# Nanobody variants against the death-on-curing protein

The target was the death-on-curing protein from Pseudomonadota.

Target sequence: MSSWRWIRADLVYAVHEIQLARHGGLDGIRDKNAVESALARPEQLDAYGNPKPDTADLAAAYAYGFARNHGFSDGNKRTAWVIARVFLADNGLSLQFSEIDAIHTMESVANGSLEEKQLADWFRQRIV

Starting nanobody, numbered sequentially along the chain: QVQLQESGGGLVQPGGSLRLSCAASGFTFSTYLMSWVRQAPGEGREWVSYITPLRSVKYYADSVKGRFTIARDNVKNTLYLLMDSLKSDDTAVYYCARANFERVEFDRWRVLDVWGQGTQVTVSS

The predicted pose of the binder on its target:
Amino acid sequence: MSSWRWIRADLVYAVHEIQLARHGGLDGIRDKNAVESALARPEQLDAYGNPKPDTADLAAAYAYGFARNHGFSDGNKRTAWVIARVFLADNGLSLQFSEIDAIHTMESVANGSLEEKQLADWFRQRIV
Amino acid sequence: QVQLQESGGGLVQPGGSLRLSCAASGFTFSTYLMSWVRQAPGEGREWVSYITPLRSVKYYADSVKGRFTIARDNVKNTLYLLMDSLKSDDTAVYYCARANFERVEFDRWRVLDVWGQGTQVTVSS
């Protein structure tokens, strides 16, 4: 049905645990439904979206969902970034970016100053 | 300085068991996701299993589920792979590898930033 390799839930939880182990922060799942919703949205967008999403739209849906959803007590922004990167890599795509630009972009997503469509454009311009 | 050293490989008959160990040094082992990867001659790499720092998430490839068990000892800085019900298809060099998700690049294999030298497992009658 779908040709994309989707992010598995076990990977999300693993990445989150790594972010907390490395960078600190409050452990725990704050809202499991929010985590599952963030996982489900890119697949729903692909199945039902109009217009049909591209890989940039899907990566942005992952990153935006995890950065905004409060599914974890801490580490949501860092987890969001890693998950979007892994989605692209698993589907054979590379991202060209500066670390400072990526940090500022993800901070803007987390604080609400960058919308999902703008994040998709950001990814689209950097996918190689 | 940062090192991973595997041991415990060898020759075993089909149906047999082996326990692989990986001694880690030069880094804070307890904060990293650790993996086992195998490669048979002439074949691609297969991500056999991984385990998170606090062991709350464990992954197994479908080819080894129910037969292999990953474990870690964060006091001894040691990663383990218990292999039961071994088959000829399990013949490969097994590598211990450390994951670093902060630098995901073109290929997700590059998330594995430190590798051991590998230990040979041969399942043969």

All structures and effects on binding described here were predicted computationally, and none was measured.

## CDR1 and CDR2 along the target helix bearing E17 and I18

The first mutant carried L33→F in the binder's CDR1, where leucine had rested against target I18. Predicted affinity fell, and the starting design remained the baseline. The mutant could not be placed reliably on the target, so the cause is uncertain, but a rigid aromatic ring may have been too bulky beside I18.

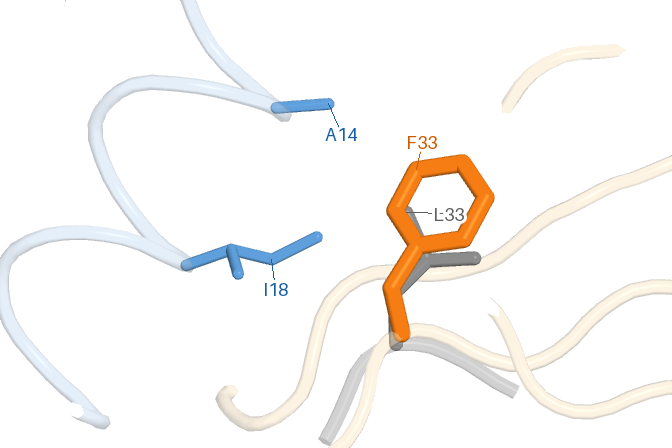
L33→F near target A14 and I18, with the old side chain in gray, the new one in orange and target residues in blue. Throughout, dashed lines are the polar contacts of just the one model drawn; the description keeps to bonds found in a majority of the models.

In CDR2, S56→L replaced a serine that hydrogen-bonded to target E17. Predicted affinity was essentially unchanged, and serine was kept. Leucine packed against E17 instead, and the backbone of binder R103 gained a hydrogen bond to target R85, while binder P53 and V104 lost their packing on target E17 and V86, respectively. The serine's hydrogen bond thus appeared replaceable.

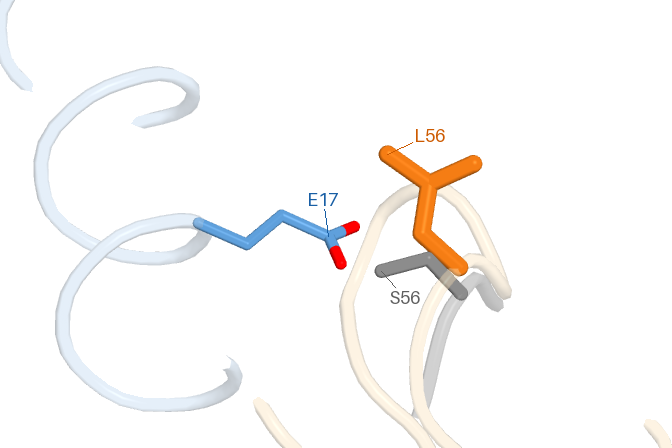
S56→L beside target E17.

T52→F altered a binder threonine that lay against target A14 and E17 and hydrogen-bonded to the latter. This replacement was expected to reduce affinity and was dropped. No dependable binding geometry emerged. Phenylalanine lacks the hydroxyl that bonded to E17, and its ring probably needed more room than the helix allowed.

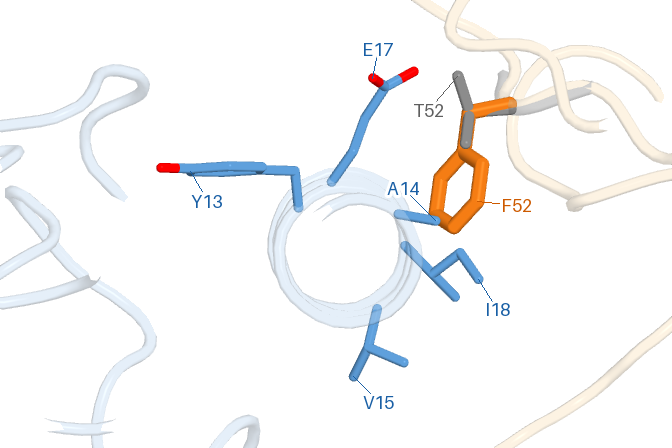
T52→F overlaid on the baseline pose, with target Y13, A14, V15, E17 and I18.

## CDR3 near target R85

V104→W and F106→L were made together. Binder V104 had packed against target R85 and V86, with a backbone hydrogen bond to R85, while binder F106 touched target S94. Predicted affinity stayed about level, and neither replacement was retained.

Tryptophan preserved the backbone bond but packed against target F97, leucine met target R85 and A89, and binder F101 lost contact with target V86. The new packing may simply have compensated for the old.

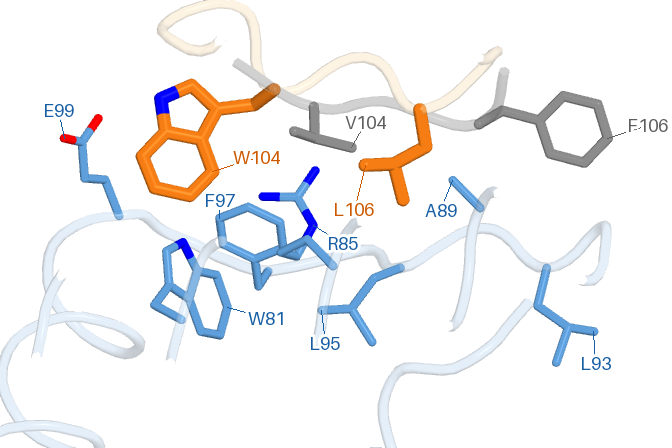
V104→W and F106→L among target residues including W81, R85, A89 and F97.

## CDR2 and CDR3 around target A14 and I18

Binder P53, which sat against target E17, I18 and A21, was changed by P53→A. Predicted affinity was lower, so proline stayed. The mutant's contacts could not be assigned with confidence. Proline both offers a nonpolar surface and restricts the backbone, so alanine may have cost some packing and loosened the CDR2 turn.

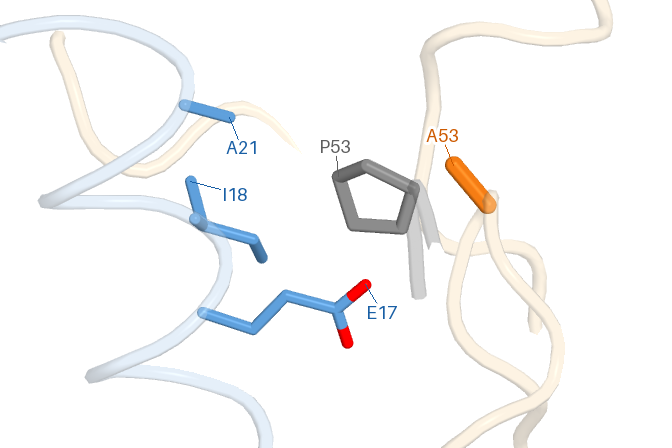
P53→A opposite target E17, I18 and A21.

F101→I replaced a CDR3 ring that covered a hydrophobic patch formed by target L11, V15, I18, V82 and V86. There was little change in predicted affinity, and the baseline kept phenylalanine. Another nonpolar side chain may be adequate for this patch, although the mutant's placement was too uncertain to show whether isoleucine occupied it.

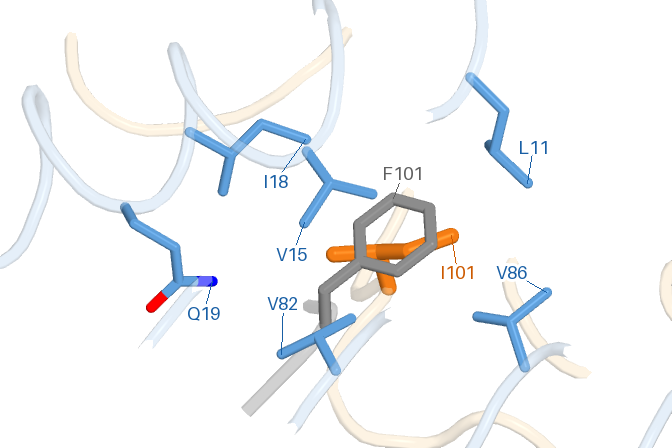
F101→I with target L11, V15, I18, Q19, V82 and V86.

The next mutant combined T52→Q and V57→T in CDR2. T52 had contacted target A14 and E17, and V57 had lain across target D10, Y13 and A14. Predicted affinity fell, and both replacements were discarded. The complex was not modelled convincingly. Glutamine's extra length or threonine's polarity at a packing position could have been responsible, but the two effects could not be separated.

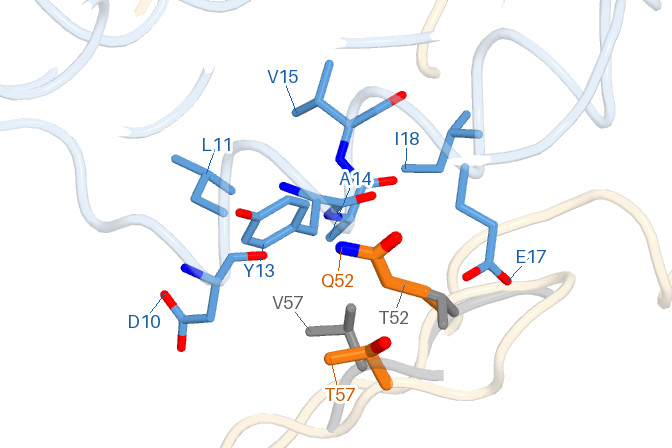
T52→Q and V57→T overlaid on the baseline pose, near target D10, Y13, A14 and E17.

## Charged CDR3 residues facing target R85 to D90

R108→N removed a binder arginine that packed and formed a salt bridge with target D90, but also lay close to the similarly charged target R5. Predicted affinity held steady, and arginine was retained. Asparagine made no persistent contact with the target. Elsewhere, binder E102 gained a salt bridge to target R22 and binder F106 left target S94. Losing an attraction together with a repulsion may have had little net effect.

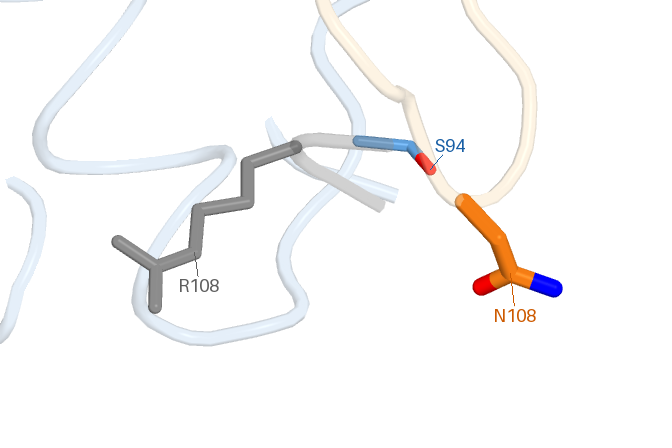
R108→N with target S94, the baseline binder being overlaid on the mutant's pose.

E105→D shortened an acidic binder side chain that only grazed target R85 and A89. Predicted affinity rose, and this mutant became the baseline.

Aspartate itself merely brushed R85. Binder Y59 gained packing against target R8, whereas binder F101 lost its contacts with target L11 and V15, and binder V104 lost target V86. These changes did not readily explain the gain. The shorter side chain may have favored a more suitable loop shape while keeping the charge.

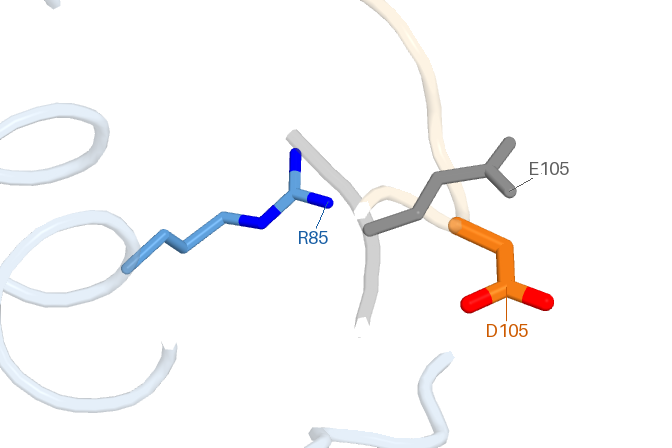
E105→D beside target R85.

## CDR1 and CDR2 opposite target A14 to A21

On the new baseline, T52→Y exchanged the binder threonine that packed against target A14 and hydrogen-bonded to target E17. Predicted affinity was far lower, and the mutant was set aside. It gave no trustworthy bound arrangement. Tyrosine has a hydroxyl, but carries it at the far end of a large ring, so crowding was the likely problem, as with phenylalanine.

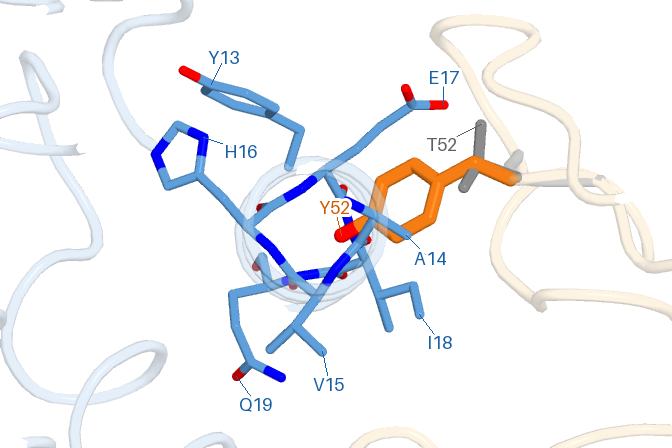
T52→Y overlaid on the baseline pose, with target residues Y13 through Q19.

Y50→F was then paired with T52→R. Binder Y50 had made only glancing contact with target R8, L11 and A14, while T52 sat against target A14 and E17. The pair was expected to reduce affinity greatly and was not carried forward.

No reliable structure was available to inspect. Arginine could in principle attract E17, but the other large residues tried at position 52 suggested that it would not fit. A cost from removing the Y50 hydroxyl could not be excluded.

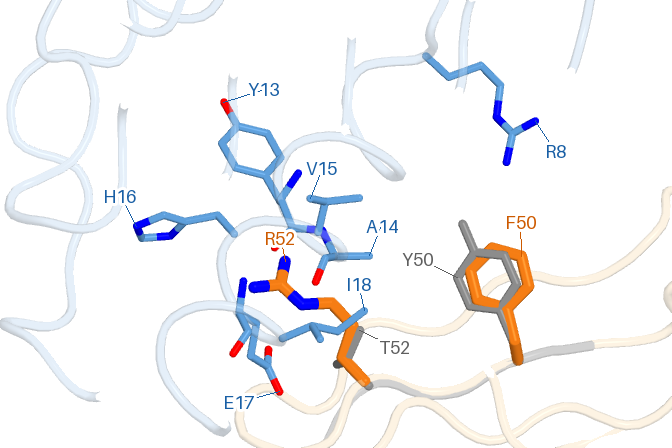
Y50→F and T52→R overlaid on the baseline pose, near target R8, A14, E17 and I18.

Another CDR2 mutant joined T52→S with L54→R. Both original residues packed against target E17 and hydrogen-bonded to it, L54 through its backbone, and T52 also touched target A14. Predicted affinity was higher, and both replacements entered the baseline.

Serine kept the A14 contact and the bond to E17, though it no longer packed on E17, and arginine reproduced the contacts of leucine. A smaller hydroxyl-bearing residue may have fitted the helix more easily, and a positive charge may have suited the acidic E17. Neither was tested alone, so the credit belonged to the pair.

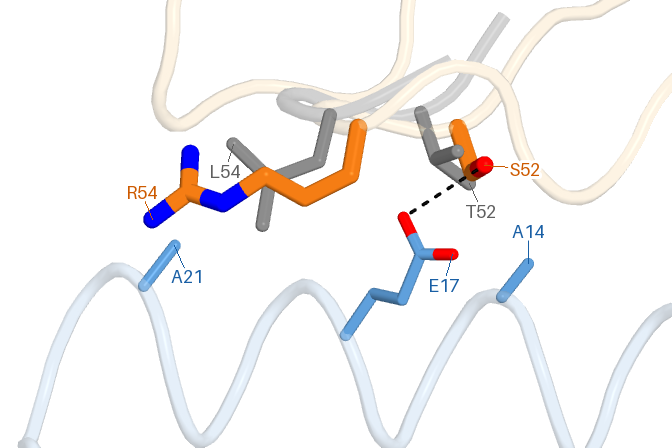
T52→S and L54→R with target A14, E17 and A21.

T31→Y in CDR1 was combined with P53→M in CDR2. In the baseline, T31 touched target A21, and P53 lay against target E17 and I18. Predicted affinity fell sharply, leaving the baseline as it was. The mutant's position on the target was unresolved. Losing proline plausibly contributed, given the alanine result, although added bulk at either site could also have interfered.

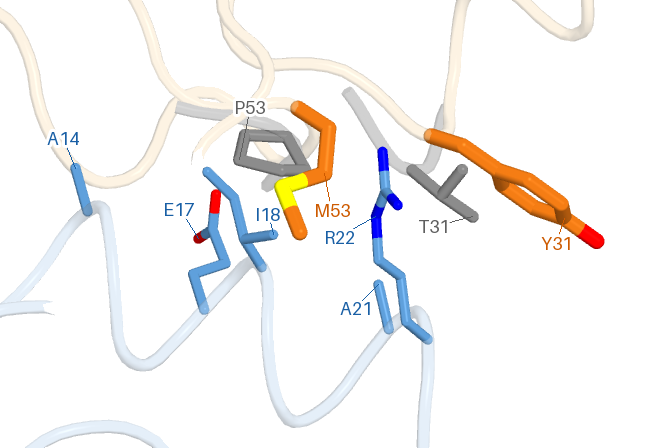
T31→Y and P53→M near target A14, E17, I18, A21 and R22.

R54→H changed the recently introduced binder arginine, which packed against target E17 and bonded to it through the backbone. Affinity was expected to remain about the same, and arginine stayed. Histidine preserved these interactions and also reached target A21. The backbone bond had now persisted with leucine, arginine and histidine, and a full positive charge seemed unnecessary here.

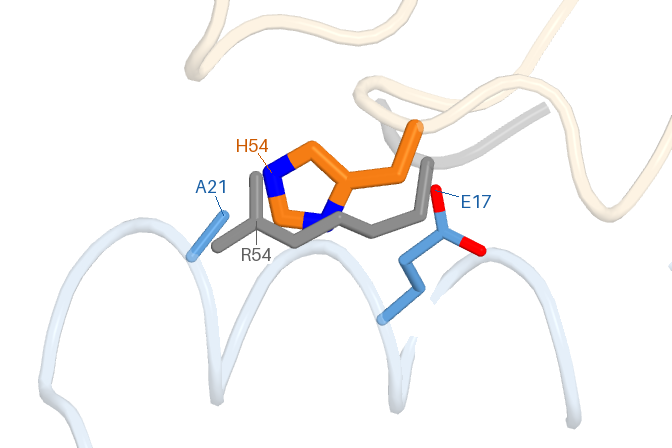
R54→H beside target E17 and A21.

## CDR3 near target V86 and A89

F106→G removed the side chain of a binder residue that, in this baseline, packed against target R85, V86 and A89. The replacement was expected to enhance affinity and was adopted.

Glycine formed a backbone-to-backbone hydrogen bond with L93 in a target loop. Binder F101 regained target L11 and V15, and binder V104 packed against target R85. Hydrogen bonds were lost from binder Y32, E102 and the R103 backbone to target R22, H23 and R85, respectively. Glycine's small size and conformational freedom probably let the main chain approach the target loop, an option not evident with phenylalanine or with leucine in the earlier double mutant.

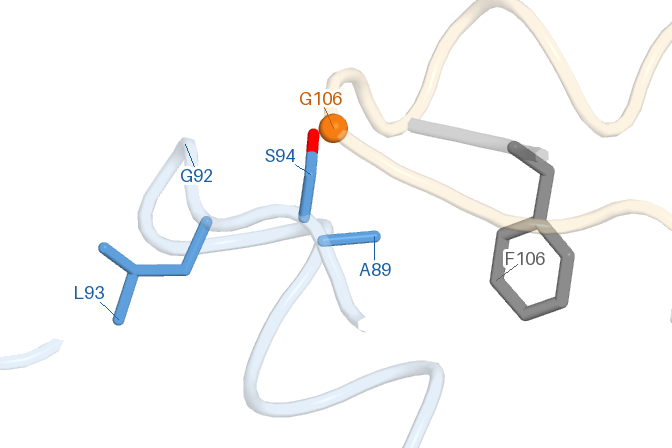
F106→G with target A89, G92, L93 and S94, the previous binder being overlaid on the mutant's pose.

## CDR1 and CDR2 at target I18 and E17

L33→G stripped away the CDR1 side chain that contacted target I18. Predicted affinity fell steeply, and leucine was kept. No well-defined complex was obtained. Glycine presumably left I18 poorly covered and may have made the loop more mobile. Together with the phenylalanine mutant, this pointed to a preference for a medium-sized nonpolar residue.

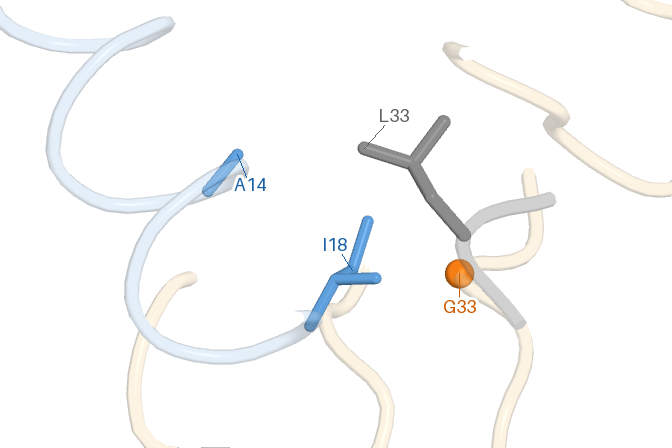
L33→G near target A14 and I18.

In CDR2, R55→H replaced an arginine whose backbone hydrogen-bonded to target E17. Predicted affinity hardly moved, and the baseline was unchanged. Histidine made the same bond, probably because a main-chain interaction depends little on which of these side chains is attached.

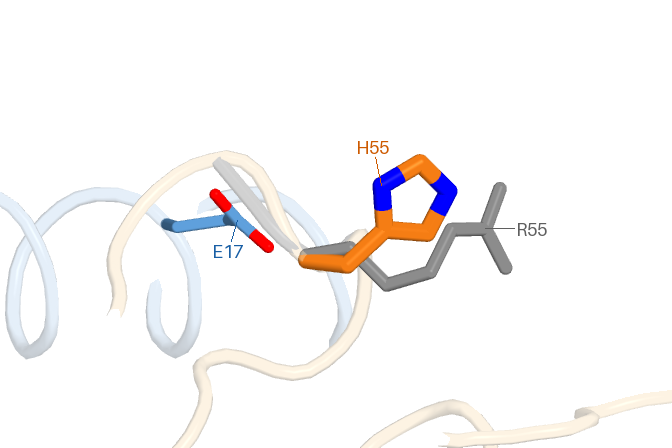
R55→H beside target E17.

## The CDR3 edge near target A89

R110→S altered a binder arginine that had no lasting contact with the target. Predicted affinity rose, and the replacement was kept.

Serine only skimmed target A89, but hydrogen bonds appeared elsewhere: from binder Y50 to target D10, from binder D105 to target S94, and between the backbones of binder D107 and target A89. The benefit was therefore probably indirect, with removal of a long, charged side chain allowing CDR3 to settle against the target.

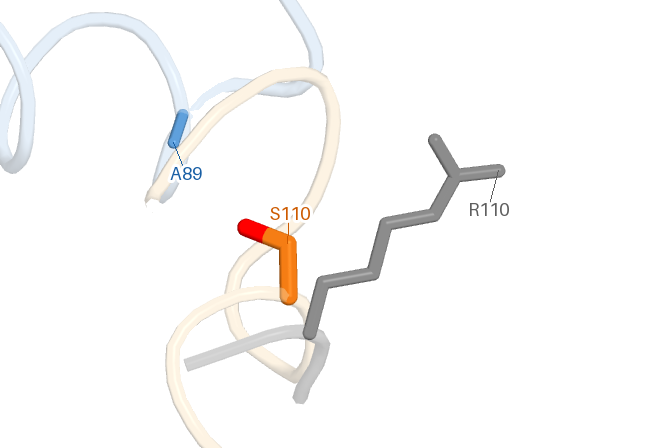
R110→S beside target A89.

## The interface as a whole

The best design carried T52→S, L54→R, E105→D, F106→G and R110→S. Its predicted affinity was far higher than that of the starting nanobody, and its interface was modelled with confidence.

Final sequence: QVQLQESGGGLVQPGGSLRLSCAASGFTFSTYLMSWVRQAPGEGREWVSYISPRRSVKYYADSVKGRFTIARDNVKNTLYLLMDSLKSDDTAVYYCARANFERVDGDRWSVLDVWGQGTQVTVSS

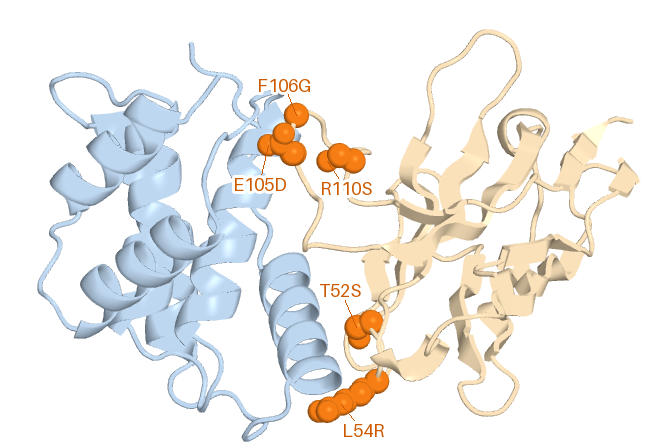
The final complex, with the target in pale blue, the binder in pale orange and side chains that differ from the start as orange spheres.

Along the target helix from D10 to R22, the predictions favored compact, closely fitting binder residues: leucine at 33 against target I18, proline at 53, and a small hydroxyl-bearing side chain at 52. Target E17 was a hub for hydrogen bonds, received from binder S52, S56 and the R54 backbone, although positions 54 to 56 tolerated other side chains. Around this core, binder V57 packed on the helix, Y32 engaged target R22, Y50 bonded to target R8 and D10, and R54 formed a salt bridge with target D27.

In CDR3, the favored arrangement placed a hydrophobic residue at 101 over the target patch of L11, V15, I18, V82 and V86, with binder V104 against target R85 and V86. Much of the remaining contact ran through the binder's main chain, which bonded to target R85, A89 and L93. Here the predictions preferred short residues: aspartate at 105, glycine at 106 and serine at 110.

The predictions argued against large side chains at binder position 52, against giving up proline at 53, and against either an aromatic ring or glycine at 33. Trimming a side chain was favored where it appeared to let the CDR3 backbone reach the target, and disfavored at 33 and 53, where the side chain packed against target I18.